# Fitting a helical minibinder to NifW

A phenylalanine sits among leucines and charged side chains on the surface of our target, the nitrogenase-stabilizing/protective protein NifW from Hydrogenobacter. An 87-residue minibinder meets this site with its second and third helices. Nothing here is measured in a lab: structures and outcomes alike are computed predictions.

Target sequence: MGILEELQRLKDAEDFFDYFGIDYDERVVKPYRLHILKKFSLYVKEIFESQKELDDEKLRIMLKEGLKKAYETFLTSNPIKERVFKVHKDTMPLRDDGKKV

Starting binder: QSMIEELEEFIKEARREIKDAKKKGDKKRLRKIFVALLIQQMVVSFRLAEDEDDDDDDGLSDDEKKLLERKMDEMDELMDEIVELAR

Predicted complex (target, then binder):
Amino acid sequence: MGILEELQRLKDAEDFFDYFGIDYDERVVKPYRLHILKKFSLYVKEIFESQKELDDEKLRIMLKEGLKKAYETFLTSNPIKERVFKVHKDTMPLRDDGKKV
Amino acid sequence: QSMIEELEEFIKEARREIKDAKKKGDKKRLRKIFVALLIQQMVVSFRLAEDEDDDDDDGLSDDEKKLLERKMDEMDELMDEIVELAR
């Protein structure tokens, strides 16, 4: 049960990104931090509703992906980028948009 | 019972702290309350998932599950309120 105890120590939005080792752009996170976390909360509910086995490592992986998806929703022009991704699947547009700052 | 009573106290305290932080314009405090609510939702979600994995009738009653789900909804409403207050 280590992951829930570890998460209970987190105090701010950035702590979640740091905990999961997710690179993020502070220029996206600062204005959208609570919107990102609210979107993350919806993925969390889906994860727990779908999980019949509470394996700590599996849960960690799924929660990390949920936060990553929530963050990606709020990247600059995120609705347009998702449509472009569907049209240009051979491109790798996710690689260099994120700056650590 | 004891878990539900603890959750009700947590939500009551969160409401009080939101009211105080709103009055003071303390957006940093509001964001911390949001995180506490999010984490509490995870704890409750985990306990609900644990109970479904155990088919015994010793777990949460149907009434207790409904109460926990209502408390989840209350916490979700508080989180939405904080998003508006602390943008």
């Amino acid at each position: 049960m280590g992951i829930l105890e570890e998460l209970q120590r987190l105090k701010d939005a950035e702590d979640f990104f740091d905990y999961f080792g997710i690179d993020y752009d502070e220029r996206v996170v600062k204005p959208y931090r609570l919107h990102i976390l609210k979107k993350f909360s919806l993925y969390v509910k889906e994860i727990f509703e779908s999980q019949k086995e509470l394996d700590d490592e599996k849960l960690r992986i799924m929660l990390k992906e949920g936060l990553k998806k929530a963050y990606e929703t709020f990247l600059t022009s995120n609705p347009i980028k998702e449509r472009v991704f569907k049209v240009h699947k051979d491109t790798m547009p996710l690689r260099d948009d994120g700056k650590k700052v | 019972q004891s878990m539900i009573e603890e959750l009700e106290e947590f939500i009551k305290e969160a409401r009080r702290e939101i009211k105080d932080a709103k009055k003071k314009g303390d957006k940093k405090r509001l964001r911390k309350i949001f995180v506490a609510l999010l984490i509490q939702q995870m704890v409750v979600s985990f306990r609900l998932a644990e109970d479904e994995d155990d088919d015994d009738d010793d777990g949460l009653s149907d009434d207790e599950k409904k109460l926990l789900e209502r408390k989840m909804d209350e916490m979700d409403e508080l989180m939405d309120e904080i998003v508006e207050l602390a943008r």

Each trial makes two swaps in the parent sequence, the best binder so far.

## 1. Positions 31 and 41

Binder Arg31 lies against target Arg33 and Leu34, while binder Gln41 grazes target Ser41 and Lys45. Will lysine in place of Arg31 and glutamate in place of Gln41 let the binder engage more strongly?

No, far less strongly, the prediction says. Lys31 keeps the same neighbours and Glu41 gains a salt bridge to target Lys45, so the contacts leave the loss unexplained.

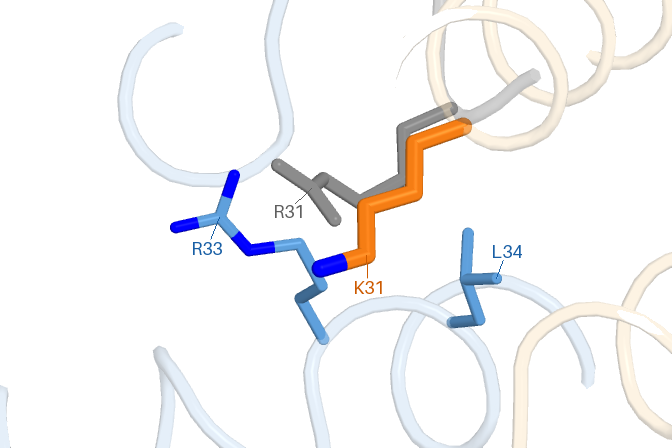
Lysine (orange) in place of Arg31 (gray), with target Arg33 and Leu34 (blue). These views use one predicted model apiece and draw its polar contacts as dashes; a bond that most other predictions lack is treated as absent in the text.

## 2. Positions 49 and 76

Binder Ala49 touches target Leu54, and Asp76, on the binder's third helix, forms salt bridges with target Lys38 and Lys45. Do valine in place of Ala49 and arginine in place of Asp76 raise affinity?

No, they reduce predicted affinity. The binder docks differently, with Val49 grazing target Arg33 and Arg76 grazing target Gln8. A positive charge facing the lysines plausibly disfavors the original arrangement.

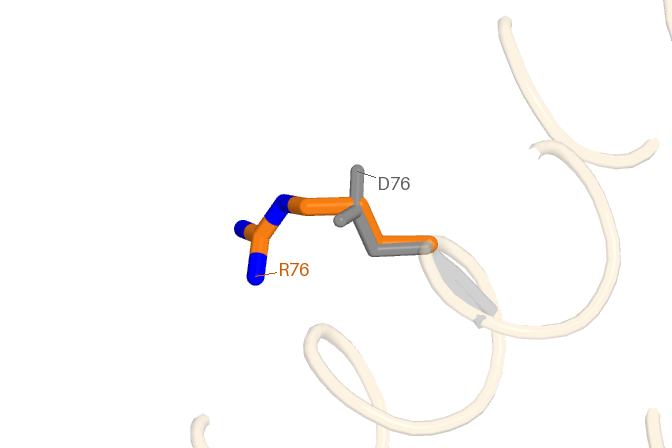
Arginine in place of Asp76, with the old binder overlaid on the new pose and no target residue near enough to draw.

## 3. Positions 31 and 76

Binder Arg31 sits near the like charge of target Arg33, whereas Asp76 complements the target's lysines. Would a variant with phenylalanine in place of Arg31 and tryptophan in place of Asp76 be preferred?

No, the parent sequence is predicted to bind far better. The variant cannot be placed reliably, so blaming lost salt bridges remains a guess.

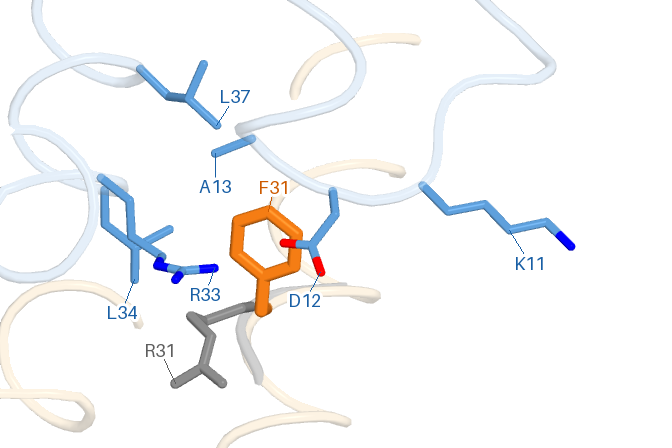
Phenylalanine in place of Arg31, overlaid on the earlier pose near target Asp12, Arg33 and Leu34.

## 4. Positions 35 and 49

Binder Val35 nestles against target Lys11, Asp12 and Phe16, and Ala49 meets target Leu54. Will arginine in place of Val35 and methionine in place of Ala49 strengthen engagement?

No, modelled engagement is much weaker. Arg35 hydrogen-bonds to the backbone of target Leu10 and Lys11, and Met49 reaches target Phe48 and Gln51 through Leu54, but binder Phe46 and Glu50 lose that leucine. The longer side chains may disturb a close fit.

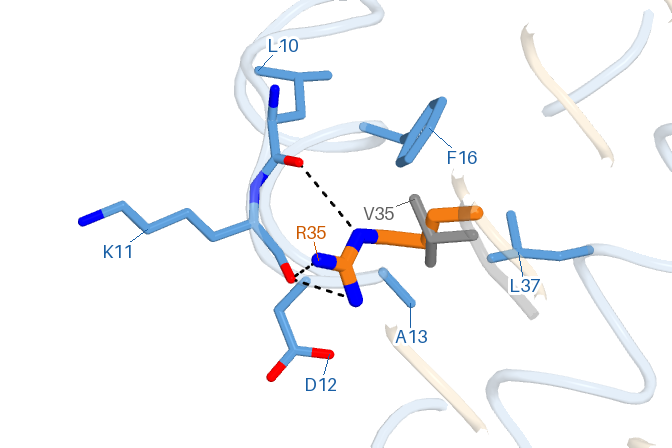
Arginine in place of Val35, with target Leu10, Lys11, Asp12 and Phe16.

## 5. Positions 45 and 87

Binder Ser45 rests on target Phe48, and the terminal Arg87 brushes target Pro31. Do leucine in place of Ser45 and tyrosine in place of Arg87 bring a gain in affinity?

Yes, predicted affinity improves, and this becomes the parent sequence. Leu45 contacts target Lys45 and Phe48, while Tyr87 meets target His35. Leucine probably suits the aromatic surface better than small, polar serine, though either swap could contribute.

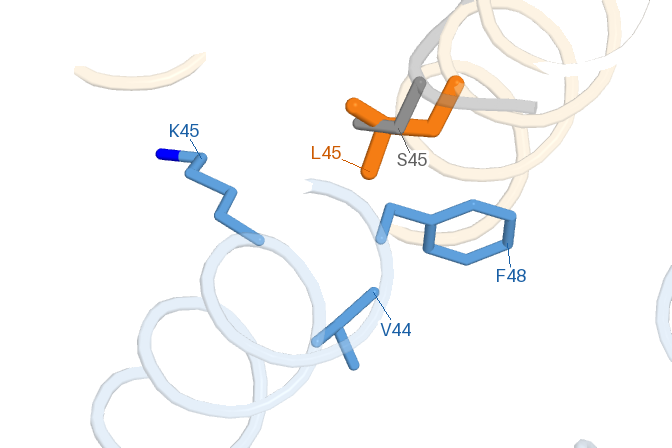
Leucine in place of Ser45, with target Val44, Lys45 and Phe48.

## 6. Positions 32 and 87

Binder Lys32 forms a salt bridge with target Asp12, and Tyr87 leans on target His35. Would arginine in place of Lys32 and glutamine in place of Tyr87 be preferred?

No, the parent sequence is expected to bind far better. The binder shifts, with Arg32 near the positive target Lys11 and Gln87 hydrogen-bonding to target His35. Packing lost at target Ile3 and Gln8 may contribute.

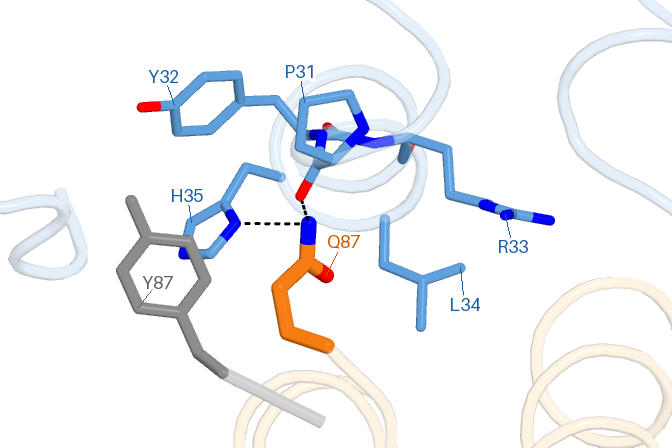
Glutamine in place of Tyr87, with target Pro31 through His35.

## 7. Positions 32 and 76

Binder Lys32 pairs with target Asp12, and Asp76 with target Lys38 and Lys45. Will glutamate in place of Lys32 and alanine in place of Asp76 give a stronger hold?

No, the computed hold is weaker. The binder adopts another pose, Glu32 meeting target Phe48 and Ala76 skimming target Gln8. The lost charge pairs probably help orient it.

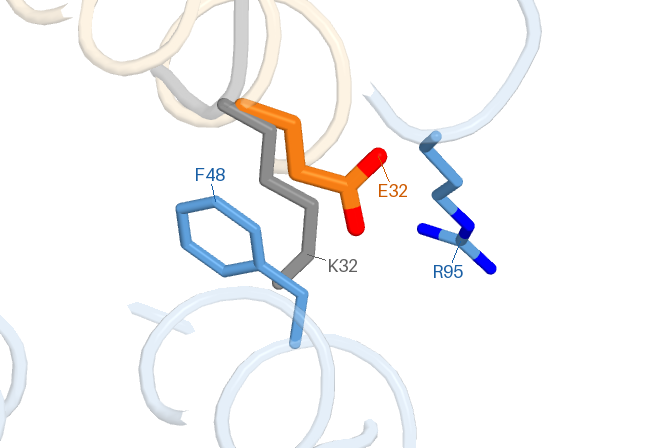
Glutamate in place of Lys32, with the old binder overlaid on the new pose near target Phe48 and Arg95.

## 8. Positions 38 and 87

Binder Leu38 fits among target Phe16, Leu37, Phe40 and Ser41, while Tyr87 touches target His35. Do isoleucine in place of Leu38 and histidine in place of Tyr87 increase affinity?

No, predicted affinity falls. His87 keeps target His35, but Ile38 retains only target Leu37. Isoleucine branches nearer the backbone and seems to fill this hollow less well.

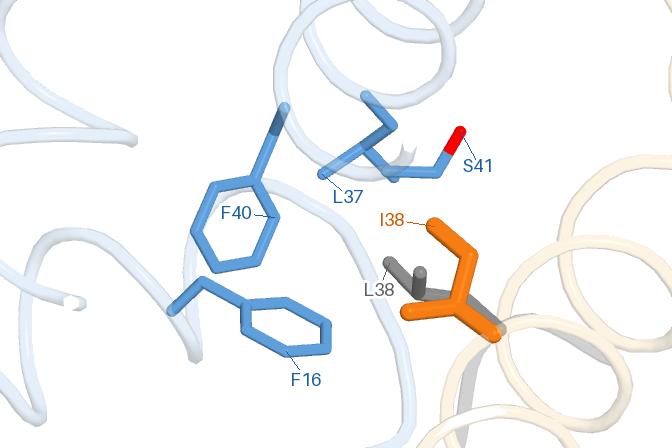
Isoleucine in place of Leu38, with target Phe16, Leu37, Phe40 and Ser41.

## 9. Positions 12 and 87

Lys12, on the binder's first helix, has no lasting target contact, while Tyr87 adjoins target His35. Would glutamate in place of Lys12 and arginine in place of Tyr87 be preferred?

No, the two designs are predicted to bind about equally, and the parent sequence stays. Glu12 finds no partner and Arg87 only grazes target His35, suggesting that the tyrosine's packing is dispensable.

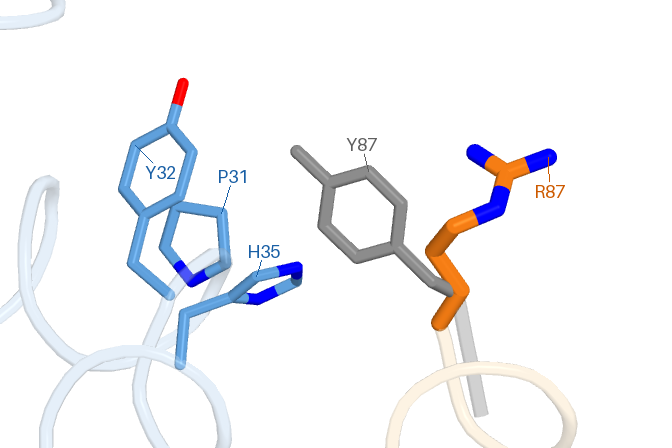
Arginine in place of Tyr87, with target Pro31, Tyr32 and His35.

## 10. Positions 35 and 76

Binder Val35 touches target Lys11, Asp12 and Phe16, and Asp76 bridges target Lys38 and Lys45. Will glutamate in place of Val35 and tryptophan in place of Asp76 make the binder engage more strongly?

No, predicted engagement is far weaker. Glu35 presses against the negative target Asp12, and Trp76 trades the salt bridges for target Ser41 and Leu42. Both swaps likely spoil the charge match.

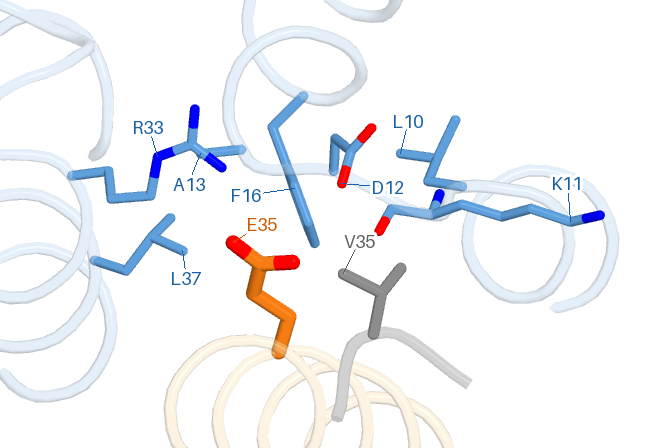
Glutamate in place of Val35, with target Lys11, Asp12 and Phe16.

## 11. Positions 31 and 80

Binder Arg31 borders target Arg33 and Leu34, and Asp80 pairs with target Lys38. Are tryptophan in place of Arg31 and glutamine in place of Asp80 gain-of-affinity swaps?

No, computed affinity drops sharply. Trp31 packs broadly and hydrogen-bonds to the backbone of target Lys11, but Gln80 scarcely reaches target Lys38, and binder Val35 and Leu38 lose contacts. The bulky ring may displace its neighbours, compounding the missing salt bridge.

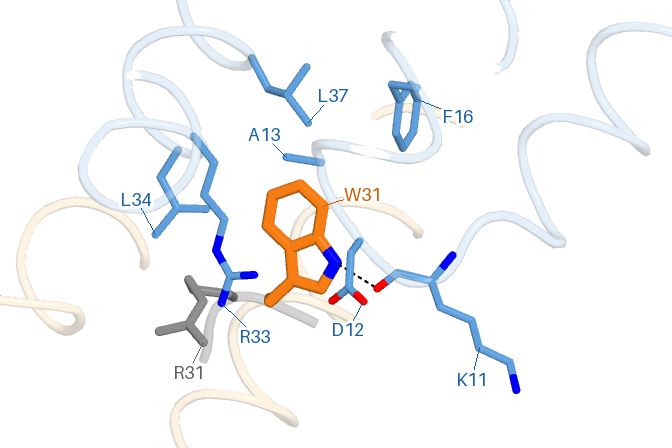
Tryptophan in place of Arg31, with target Lys11, Asp12, Arg33 and Leu34.

## 12. Positions 32 and 45

Binder Lys32 pairs with target Asp12, and Leu45 covers target Lys45 and Phe48. Would phenylalanine in place of Lys32 and glycine in place of Leu45 be favored?

No, the parent sequence is predicted to bind much better. In a different pose, Phe32 finds target Phe48 and Gly45 has no consistent partner. Glycine offers no side chain and may loosen the helix, though the lost salt bridge could also matter.

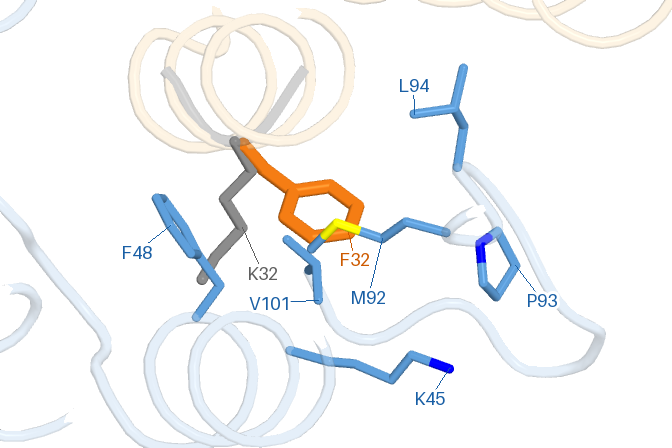
Phenylalanine in place of Lys32, with the old binder overlaid on the new pose near target Lys45, Phe48 and Met92.

## 13. Positions 46 and 80

Binder Phe46 spans target Ile3, Leu4, Phe48 and Leu59, while Asp80 pairs with target Lys38. Will isoleucine in place of Phe46 and glutamate in place of Asp80 tighten binding?

No, modelled binding is weaker. Ile46 loses target Ile3, and Glu80 touches target Lys38 without a salt bridge. Reach and shape apparently matter even when chemical character is preserved.

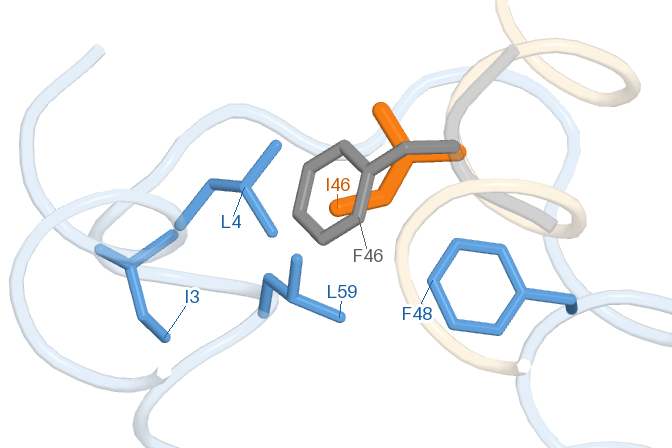
Isoleucine in place of Phe46, with target Ile3, Leu4, Phe48 and Leu59.

## 14. Positions 31 and 46

Binder Arg31 flanks target Arg33 and Leu34, and Phe46 occupies the nonpolar patch just described. Do lysine in place of Arg31 and glutamine in place of Phe46 improve affinity?

No, they lower expected affinity. Lys31 keeps its neighbours, while Gln46 retains only target Leu4 and Phe48. A polar amide probably suits this patch poorly, but Lys31, also present in trial 1, may share the blame.

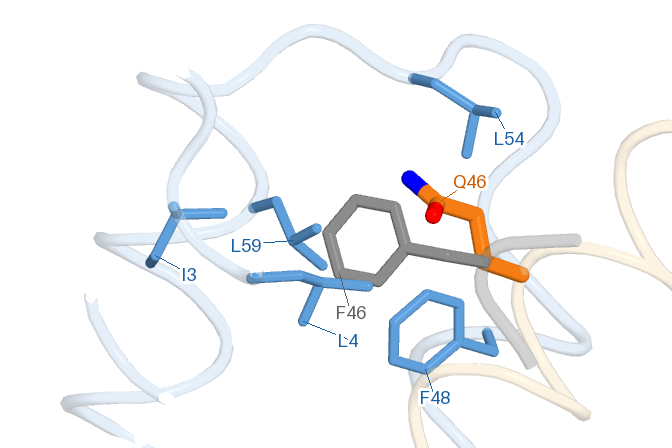
Glutamine in place of Phe46, with target Ile3, Leu4, Phe48, Leu54 and Leu59.

## 15. Positions 31 and 32

Binder Arg31 faces target Arg33 and Leu34, and Lys32 pairs with target Asp12. Would histidine in place of Arg31 and arginine in place of Lys32 be preferred?

No, neither design is predicted to bind appreciably better, so the parent sequence stays. His31 keeps the packing without the like charge, while Arg32 only skims target Lys11 and Asp12. Both swaps may be harmless, or their effects may cancel.

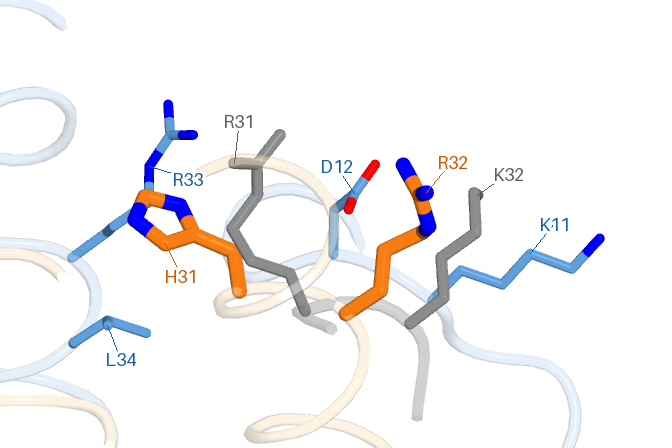
Histidine in place of Arg31 and arginine in place of Lys32, with target Lys11, Asp12, Arg33 and Leu34.

## 16. Positions 32 and 43

Binder Lys32 still pairs with target Asp12, and Val43 touches target Leu4 and Gln8. Will arginine in place of Lys32 and phenylalanine in place of Val43 let the binder engage more strongly?

Yes, more strongly in the prediction, and both swaps are kept. Arg32 rests on target Lys11 despite their like charges, Phe43 keeps valine's partners, and binder Met42 gains target Leu4 and Leu7. Since Arg32 accompanies no gain in earlier trials, fuller packing around the ring is the likelier cause, though no variant isolates it.

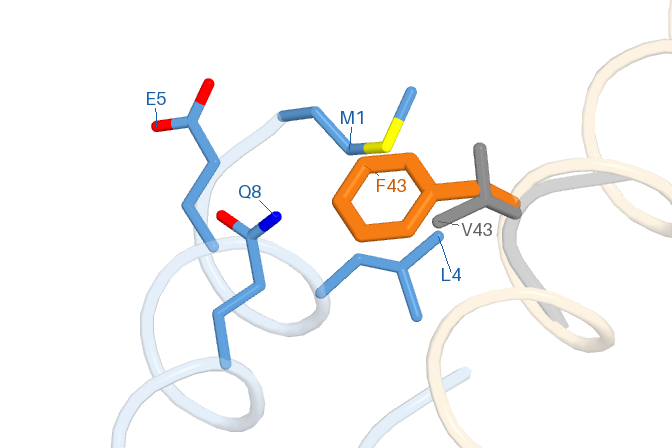
Phenylalanine in place of Val43, with the old binder overlaid on the new pose near target Met1, Leu4, Glu5 and Gln8.

## What NifW wants from a binder

The best design carries Arg32, Phe43, Leu45 and Tyr87. Its interface is confidently modelled, and it is predicted to bind far better than the start.

Final binder: QSMIEELEEFIKEARREIKDAKKKGDKKRLRRIFVALLIQQMFVLFRLAEDEDDDDDDGLSDDEKKLLERKMDEMDELMDEIVELAY

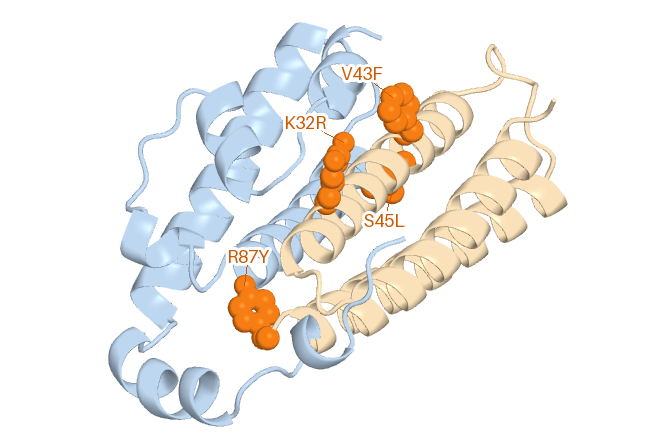
The final complex, with the target pale blue, the binder pale orange and the changed side chains as orange spheres.

The predictions favor a nonpolar stripe along the binder's second helix. Phe34 lies on target Leu34 and Leu37, while binder Val35, Leu38 and Ile39 surround target Phe16. Binder Met42, Phe43, Leu45 and Phe46 cover the surface between target Leu4 and Phe48. The preferred side chains are compact at 35, leucine at 38 and 45, and aromatic at 43 and 46.

At the edges, they favor aspartates at binder positions 76 and 80, facing the target's lysines, and a positive residue at 32. Position 31 appears to accept arginine or histidine, and 87 tyrosine or arginine.

Although paired swaps leave individual blame uncertain, the predictions discourage charge at 35, lysine or large aromatics at 31, glycine at 45 and replacing either aspartate. A new hydrogen bond or salt bridge promises little by itself, so check what happens to the packing around it.